Engineer: The target is an XRE family transcriptional regulator from Priestia, possibly one domain of it.

Target sequence: MLWQEKAKTKLGKFLHKYDIPQSELHKWTNKYVSQTMISRMCVEKEYTPTTDKVNAILKALRKYVDNDVTYEDFWM

Starting antibody, heavy and light variable domains: VH: EVQLQQSGAELVKPGASVKLSCKASGYTFTFNPIHWVKQRPGQGLEWIGLIGRYSGYTYYNEKFKTRATLTVDKSSSTAYMQLSSLTSEDSAVYYCARLIAKRTSDIFDVWGTGTTVTVSS VL: QIVLTQSPALMAASPGEKVTITCSVSSSVSTRNLHWYQQKSETSPKPWIYGTSNLASGVPIRFSGSGSGTSYSLTISSLEAEDAATYYCQQVYEDPFTFGGGTKLEIK

Structure prediction before any mutation:
Amino acid sequence: MLWQEKAKTKLGKFLHKYDIPQSELHKWTNKYVSQTMISRMCVEKEYTPTTDKVNAILKALRKYVDNDVTYEDFWM
Amino acid sequence: EVQLQQSGAELVKPGASVKLSCKASGYTFTFNPIHWVKQRPGQGLEWIGLIGRYSGYTYYNEKFKTRATLTVDKSSSTAYMQLSSLTSEDSAVYYCARLIAKRTSDIFDVWGTGTTVTVSS
Amino acid sequence: QIVLTQSPALMAASPGEKVTITCSVSSSVSTRNLHWYQQKSETSPKPWIYGTSNLASGVPIRFSGSGSGTSYSLTISSLEAEDAATYYCQQVYEDPFTFGGGTKLEIK
Repeated sequence: MLWQEKAKTKLGKFLHKYDIPQSELHKWTNKYVSQTMISRMCVEKEYTPTTDKVNAILKALRKYVDNDVTYEDFWM
Repeated sequence: EVQLQQSGAELVKPGASVKLSCKASGYTFTFNPIHWVKQRPGQGLEWIGLIGRYSGYTYYNEKFKTRATLTVDKSSSTAYMQLSSLTSEDSAVYYCARLIAKRTSDIFDVWGTGTTVTVSS
Repeated sequence: QIVLTQSPALMAASPGEKVTITCSVSSSVSTRNLHWYQQKSETSPKPWIYGTSNLASGVPIRFSGSGSGTSYSLTISSLEAEDAATYYCQQVYEDPFTFGGGTKLEIK
């Protein structure tokens, strides 16, 4: 069932796969990206976050999870 | 440097249980799940299951579900696997490994050194 | 579950020869989720090629990987003695994760 949750987006699937709580990702961005916004990024395929929010998420994931993640891993 | 240190070899009797450990070190706080893999000569590699270190969630290969139990001690960064009702078919090397995302790929980048379990009558 | 069938199970080749090992997958998987590991006697498997075609750190450029769908391969352009090992393909596309049966490569 690990890969079969009803995750809506690539980011949502990634957080689930690596057991990363949305609240931790929020903290990793120094609270710059709100938990509500992270939730939208995880469930709304059509949600288009602004560039600054995307960059904050990528910076956090690169620091704490995988230095090699890119925009294309989550938003294309 | 990231390491997964596994417990030492086990010699056990049929029907007994064994508890193997896998201690993670060398990296900052991480949520990478720990996976377990069995290797028997002639049978290759079999994935047993995984445990998430933050939530403790588990997922098992159906083949092992009734006899394997995965647990984690967050305070020591140690994952455990208990195998019960051992038979000679459980004689194998058991590895723990972490799964990471690496640029569009999910790989087992770090493997433990393995624990040899010998089940003898 | 997805079955990976490696061919050949055992082979021997001379230094300098081109070696190709294949991995046939029972249903289509994503190329990013097909990996190769090298294992030498009495050691842990090591990541070797990940995501079908990306060499892991320290892997010589004589190694390459290719494939898509249900058919994948690992190629050594010019075999060296140190390449003697067992090679496993793996899929992590769906649970349970599965491995090929291995290809043991020996030097003549």

The structures and binding effects discussed here are all computed estimates, and only experiments could confirm them.

Engineer: Counting residues sequentially along each chain, take a design with four substitutions: heavy Y54I in CDR-H2, heavy L99I and D106R in CDR-H3, and light D95Y in CDR-L3. How does it compare with the starting antibody?

Analyst: It is a poorer predicted binder, so the starting antibody remains the current lead. There, heavy D106 forms a salt bridge with target K17 and a hydrogen bond to target Y18. Heavy Y54 packs against target P21, and its backbone hydrogen-bonds to target D19. Heavy L99 and light D95 make only slight contact. The variant's placement isn't reliable enough to read new contacts. D106R puts a positive charge near K17, a likely source of repulsion, but four changes arrive together and none can be singled out.

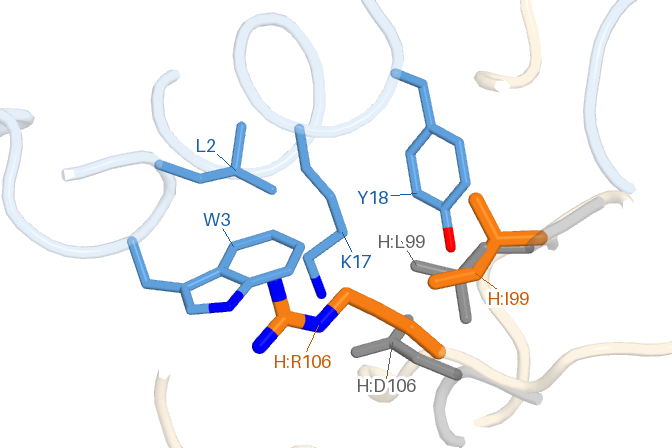
Heavy D106R and L99I laid onto the earlier design's pose, near target L2, W3, K17 and Y18; old side chains are gray, new ones orange and target residues blue. Throughout, dashed lines are the polar contacts of just the one model drawn; only those that persist from model to model count as bonds in the text.

Engineer: What about heavy G52S alone, in CDR-H2?

Analyst: Predicted affinity decreases, and the lead doesn't change. Heavy G52 lies beside target D19 with very little contact. Serine adds a small polar side chain there, and the model no longer gives a dependable placement. Perhaps there is little spare room at this spot, though the contacts can't confirm it.

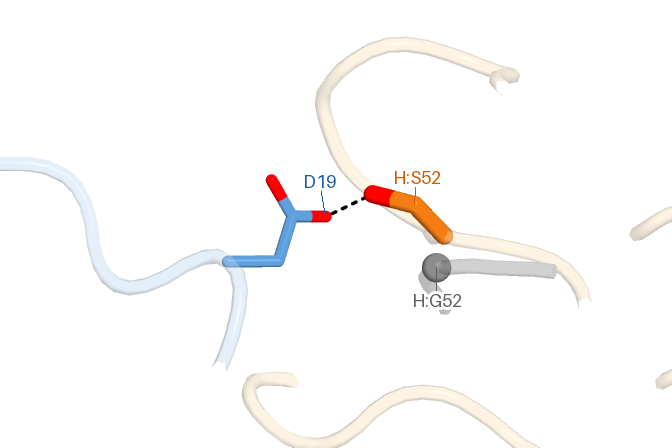
Heavy G52S beside target D19.

Engineer: Heavy R103H swaps one CDR-H3 side chain for another. What does it do?

Analyst: This design is a far better predicted binder and becomes the current lead. In the starting antibody, heavy R103 packs against target D68. H103 instead hydrogen-bonds to D68 through both its side chain and its backbone. There is a cost: the backbone hydrogen bonds from heavy I100 and A101 to target Y18 disappear, as does A101's packing on target F14. The new polar contacts with acidic D68 may outweigh those losses.

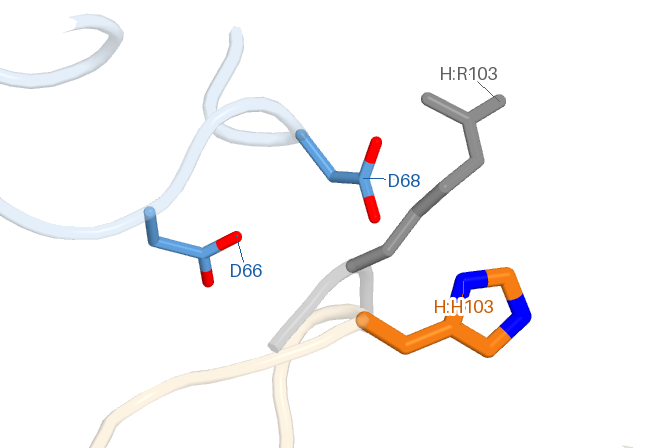
Heavy R103H near target D66 and D68, with the old binder laid onto the new pose.

Engineer: Now heavy Y54W, one large aromatic residue for another in CDR-H2.

Analyst: It is a much poorer predicted binder, so the R103H design stays in front. Strikingly, W54 keeps both of Y54's listed contacts: the backbone hydrogen bond to target D19 and the packing on target P21. Tryptophan is bulkier, which may strain the fit, but the contacts themselves don't explain the drop.

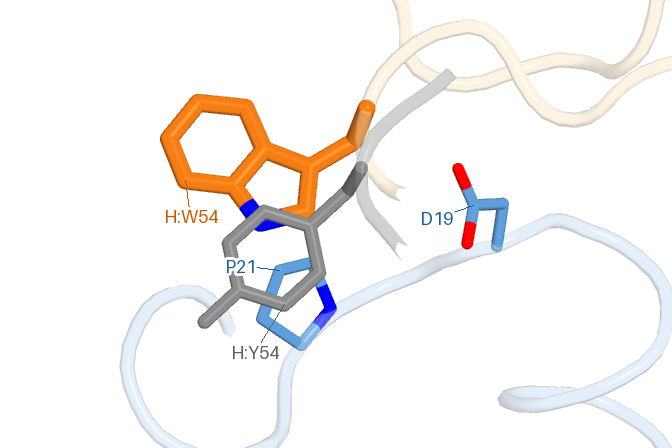
Heavy Y54W near target D19 and P21.

Engineer: And heavy R53K, which keeps the positive charge?

Analyst: Predicted affinity decreases, and R53K is not carried forward. The residue's backbone hydrogen bond to target D19 survives. Heavy F31 even gains packing on target W28, and heavy H103 on target D68. Nothing in these contacts accounts for the poorer result.

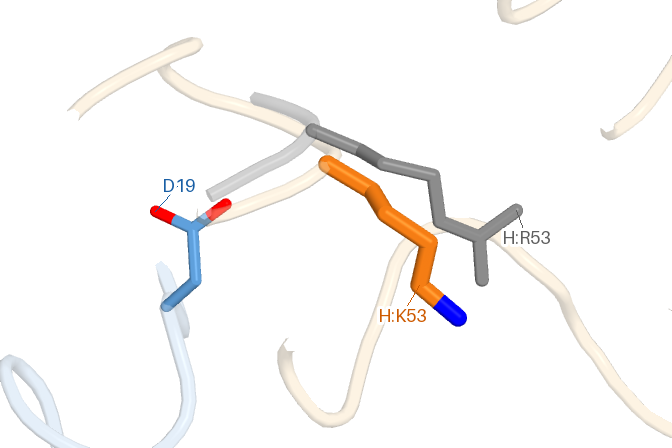
Heavy R53K near target D19.

Engineer: Heavy P33I replaces a proline in CDR-H1. Does the interface tolerate it?

Analyst: Not according to the model: this is a far poorer predicted binder, and P33 stays. Both residues pack on target Y18 and D19, but the whole pose shifts with isoleucine. Heavy F31 loses its packing on target P21 and E24, and heavy L50 loses target W3. Heavy Y54 gains contact with E24, including a hydrogen bond, and heavy L99 packs on Y18. Isoleucine's larger side chain may be what displaces the antibody.

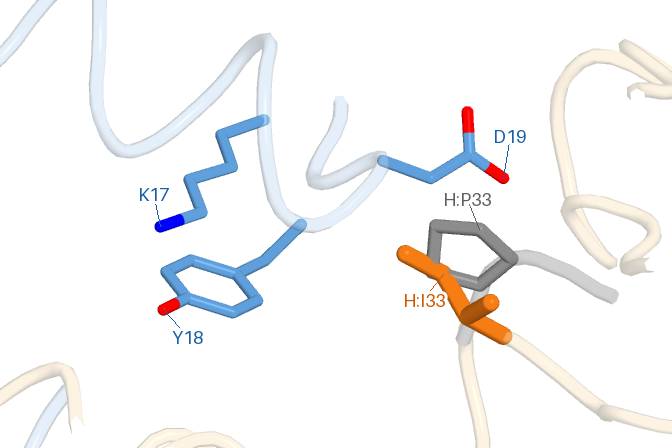
Heavy P33I near target K17, Y18 and D19.

Engineer: Consider four CDR-H2 substitutions at once: heavy L50E, G52Y, R53A and Y59W.

Analyst: The combination is a much poorer predicted binder, and the lead is unchanged. In that lead, heavy L50 and Y59 both pack on target W3, R53 gives a backbone hydrogen bond to target D19, and G52 sits close to D19. The variant has no trustworthy placement to compare. L50E would set a charged side chain against an aromatic one, a plausible problem, but the blame can't be divided among the four.

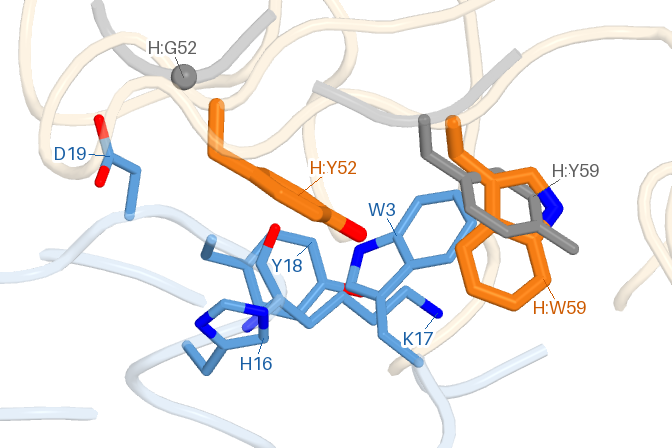
Heavy Y59W and G52Y laid onto the earlier design's pose, near target W3, H16, K17, Y18 and D19.

Engineer: On the light chain, what happens with D95M in CDR-L3?

Analyst: Predicted affinity decreases sharply, so D95 is retained. The aspartate makes only light contact with target M1 and W3, and the model offers no reliable position for the methionine. The substitution removes a negative charge, which may matter here, although no direct charged partner appears among the contacts.

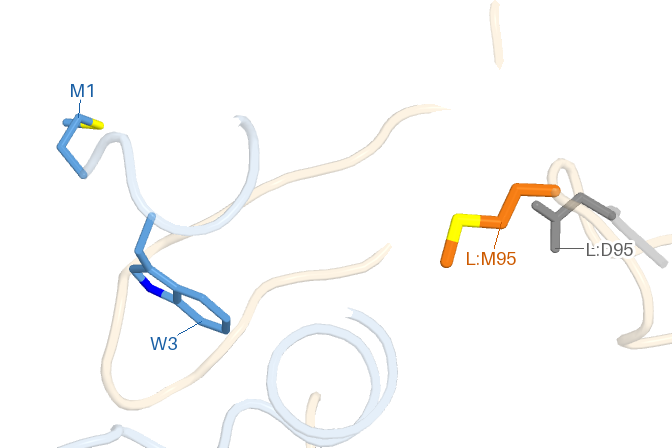
Light D95M near target M1 and W3.

Engineer: Light D95N is closer in size to the original. How does that design do?

Analyst: It is also a far poorer predicted binder, and the lead holds. N95 has no lasting contact with the target, and heavy L50 and Y59 both lose their packing on target W3. Since asparagine is similar in size but neutral, the result fits the idea that the negative charge helps.

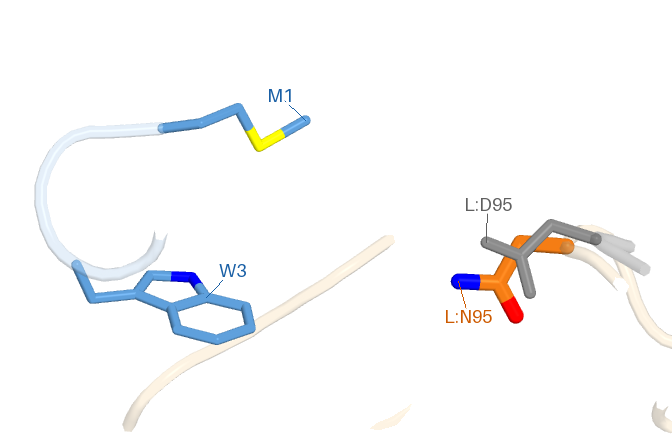
Light D95N near target M1 and W3.

Engineer: Heavy D106T changes one CDR-H3 residue from acidic to neutral. What is the effect?

Analyst: The design is a much poorer predicted binder and is set aside. Heavy D106 holds a salt bridge with target K17 and a hydrogen bond to target Y18. The variant's own placement is uncertain, but threonine has no charge with which to replace that salt bridge, a likely reason for the loss.

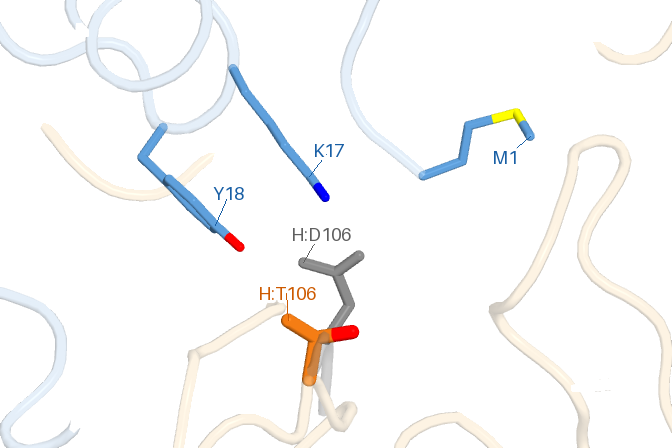
Heavy D106T laid onto the earlier design's pose, near target M1, K17 and Y18.

Engineer: Next, a broader design: heavy P33D, Y54K, S55H and A101Y.

Analyst: Predicted affinity decreases greatly, and none of the four is kept. In the lead, heavy P33 packs on target Y18 and D19, Y54 packs on target P21, and A101 packs on Y18 and D66. S55 hydrogen-bonds to D19 through both backbone and side chain. The model can't place the variant dependably. P33D may bring a negative charge too close to D19, but the individual effects can't be separated.

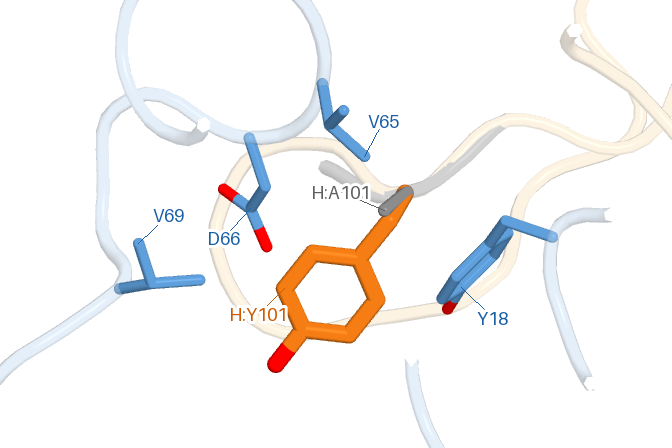
Heavy A101Y laid onto the earlier design's pose, near target Y18, V65, D66 and V69.

Engineer: Heavy F29Y adds just a hydroxyl group in CDR-H1. Does that register?

Analyst: It does: this is a far poorer predicted binder, and F29 stays in the lead. F29 packs on target W28, whereas Y29 makes only a slight contact with target Y64. Heavy Y59 also loses its packing on target W3, while heavy D106 gains some on target K17. The added polarity may suit this greasy contact poorly.

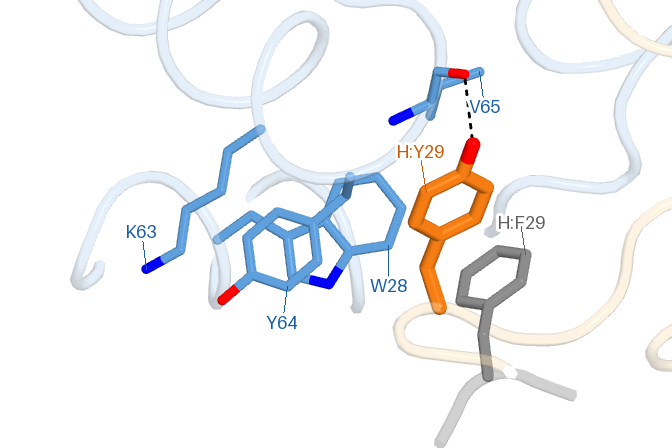
Heavy F29Y near target W28, K63, Y64 and V65.

Engineer: What does heavy T104K do in CDR-H3?

Analyst: It is a better predicted binder and becomes the current lead, now carrying R103H and T104K. K104 keeps the backbone hydrogen bond to target D66 and the packing on target D68. It adds packing on target D73 and a salt bridge with it. Heavy Y59 loses its packing on target W3. A positive charge among these acidic residues is a reasonable explanation for the gain.

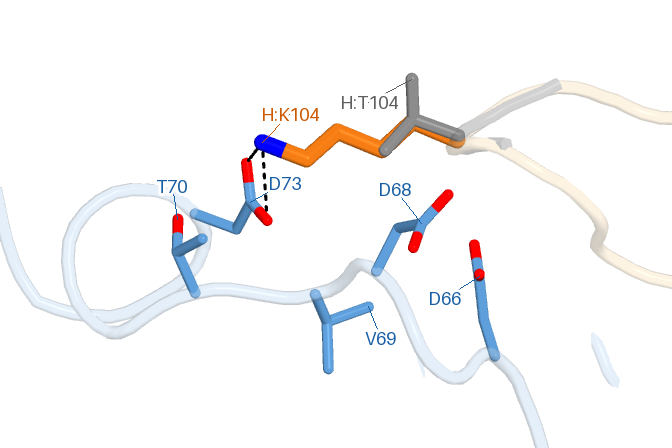
Heavy T104K near target D66, D68, V69, T70 and D73.

Engineer: Another set of four: heavy F29L, L99F and F108Y, with light V92T.

Analyst: Together they give a better predicted binder, and all four join the current lead. The clearest change is at heavy 99: leucine only grazes target Y18, while phenylalanine packs on target W3, K17 and Y18. The other three positions show no lasting target contact before or after. Elsewhere, heavy L50 gains packing on target L2, A101 on target F14, and K104 a hydrogen bond to target T70, while D106 loses its hydrogen bond to Y18. The larger aromatic surface of F99 may help, but no variant isolates it.

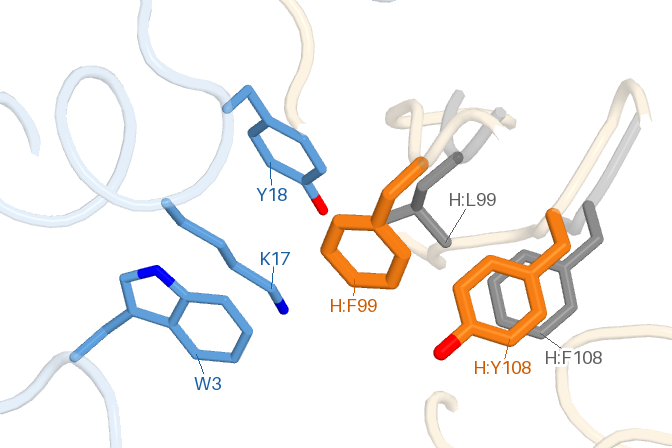
Heavy L99F and F108Y near target W3, K17 and Y18.

Engineer: Returning to heavy 53, what does R53M do?

Analyst: Predicted affinity is essentially unchanged, so R53 stays. The backbone hydrogen bond to target D19 is the same with either residue. Because that contact doesn't come from the side chain, losing the arginine's charge may matter little.

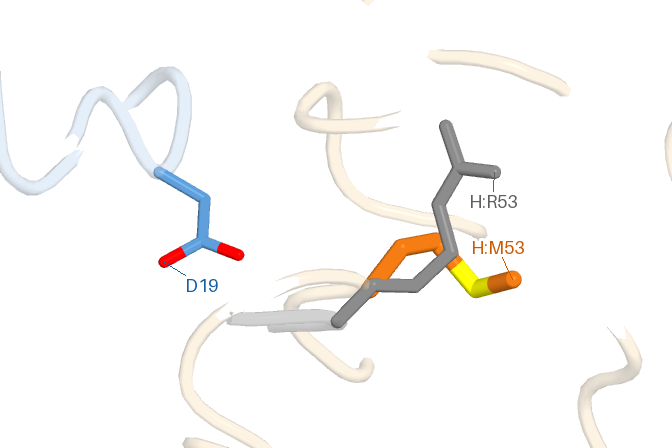
Heavy R53M near target D19.

Engineer: And a design with heavy F31E, S55K, Y59W and F99Q?

Analyst: It is a much poorer predicted binder, and the lead stands. Heavy F31 packs on target P21 and E24, S55 hydrogen-bonds to target D19, Y59 packs on target L2, and F99 packs on W3, K17 and Y18. No dependable placement emerges for the variant. F31E could set two negative charges against each other near E24, but this is again a joint result.

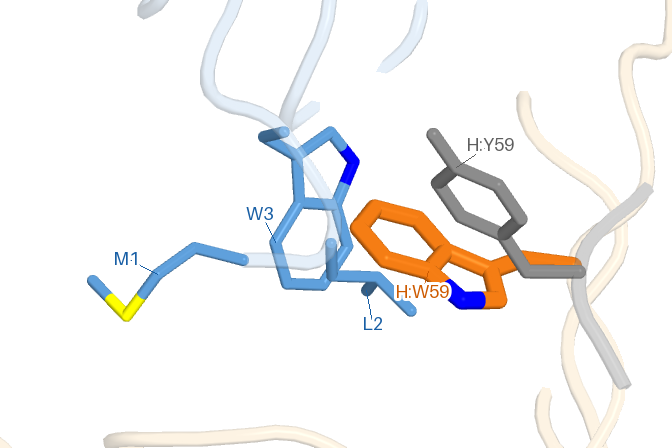
Heavy Y59W laid onto the earlier design's pose, near target M1, L2 and W3.

Engineer: Which design finishes as the overall best?

Analyst: The one carrying heavy F29L, L99F, R103H, T104K and F108Y, plus light V92T. It is a far better predicted binder than the starting antibody.

Final antibody, heavy and light variable domains: VH: EVQLQQSGAELVKPGASVKLSCKASGYTLTFNPIHWVKQRPGQGLEWIGLIGRYSGYTYYNEKFKTRATLTVDKSSSTAYMQLSSLTSEDSAVYYCARFIAKHKSDIYDVWGTGTTVTVSS VL: QIVLTQSPALMAASPGEKVTITCSVSSSVSTRNLHWYQQKSETSPKPWIYGTSNLASGVPIRFSGSGSGTSYSLTISSLEAEDAATYYCQQTYEDPFTFGGGTKLEIK

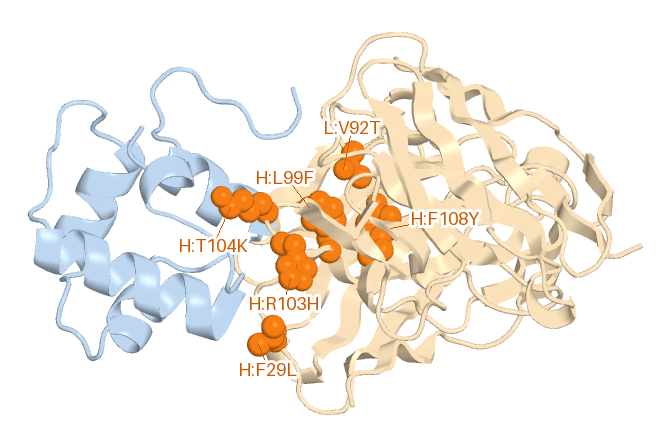
The whole final complex, with the target pale blue, the binder pale orange and the side chains that differ from the start shown as orange spheres.

Engineer: So what does this target want from a binder?

Analyst: The predictions favor a CDR-H3 that matches charge with charge. Heavy D106 pairs with target K17, and both replacements tried there do worse, though D106R came with other changes. Across the loop, H103 and K104 suit the acidic patch of D66, D68 and D73, and each gained on its own. Between them, a small A101 fits against F14, Y18 and D66; tyrosine there was tried only in a losing group.

The target's W3 and Y18 favor nonpolar or aromatic partners. Heavy F99 looks useful, with its credit shared, and heavy L50 and light F97 pack on W3 in the final model. Heavy P33 is best left alone, since isoleucine by itself is costly.

Around D19 and P21, the predictions favor keeping heavy G52, Y54 and S55. The evidence is direct for G52S and Y54W, but only from groups for S55. Heavy 53 is less clear: methionine is neutral, yet lysine is poorer, so charge alone doesn't settle it. At heavy 29, tyrosine is worth avoiding, while leucine is acceptable within its group. Light D95 should stay acidic, as every neutral replacement tried there sits in a poorer design, two of them as single substitutions.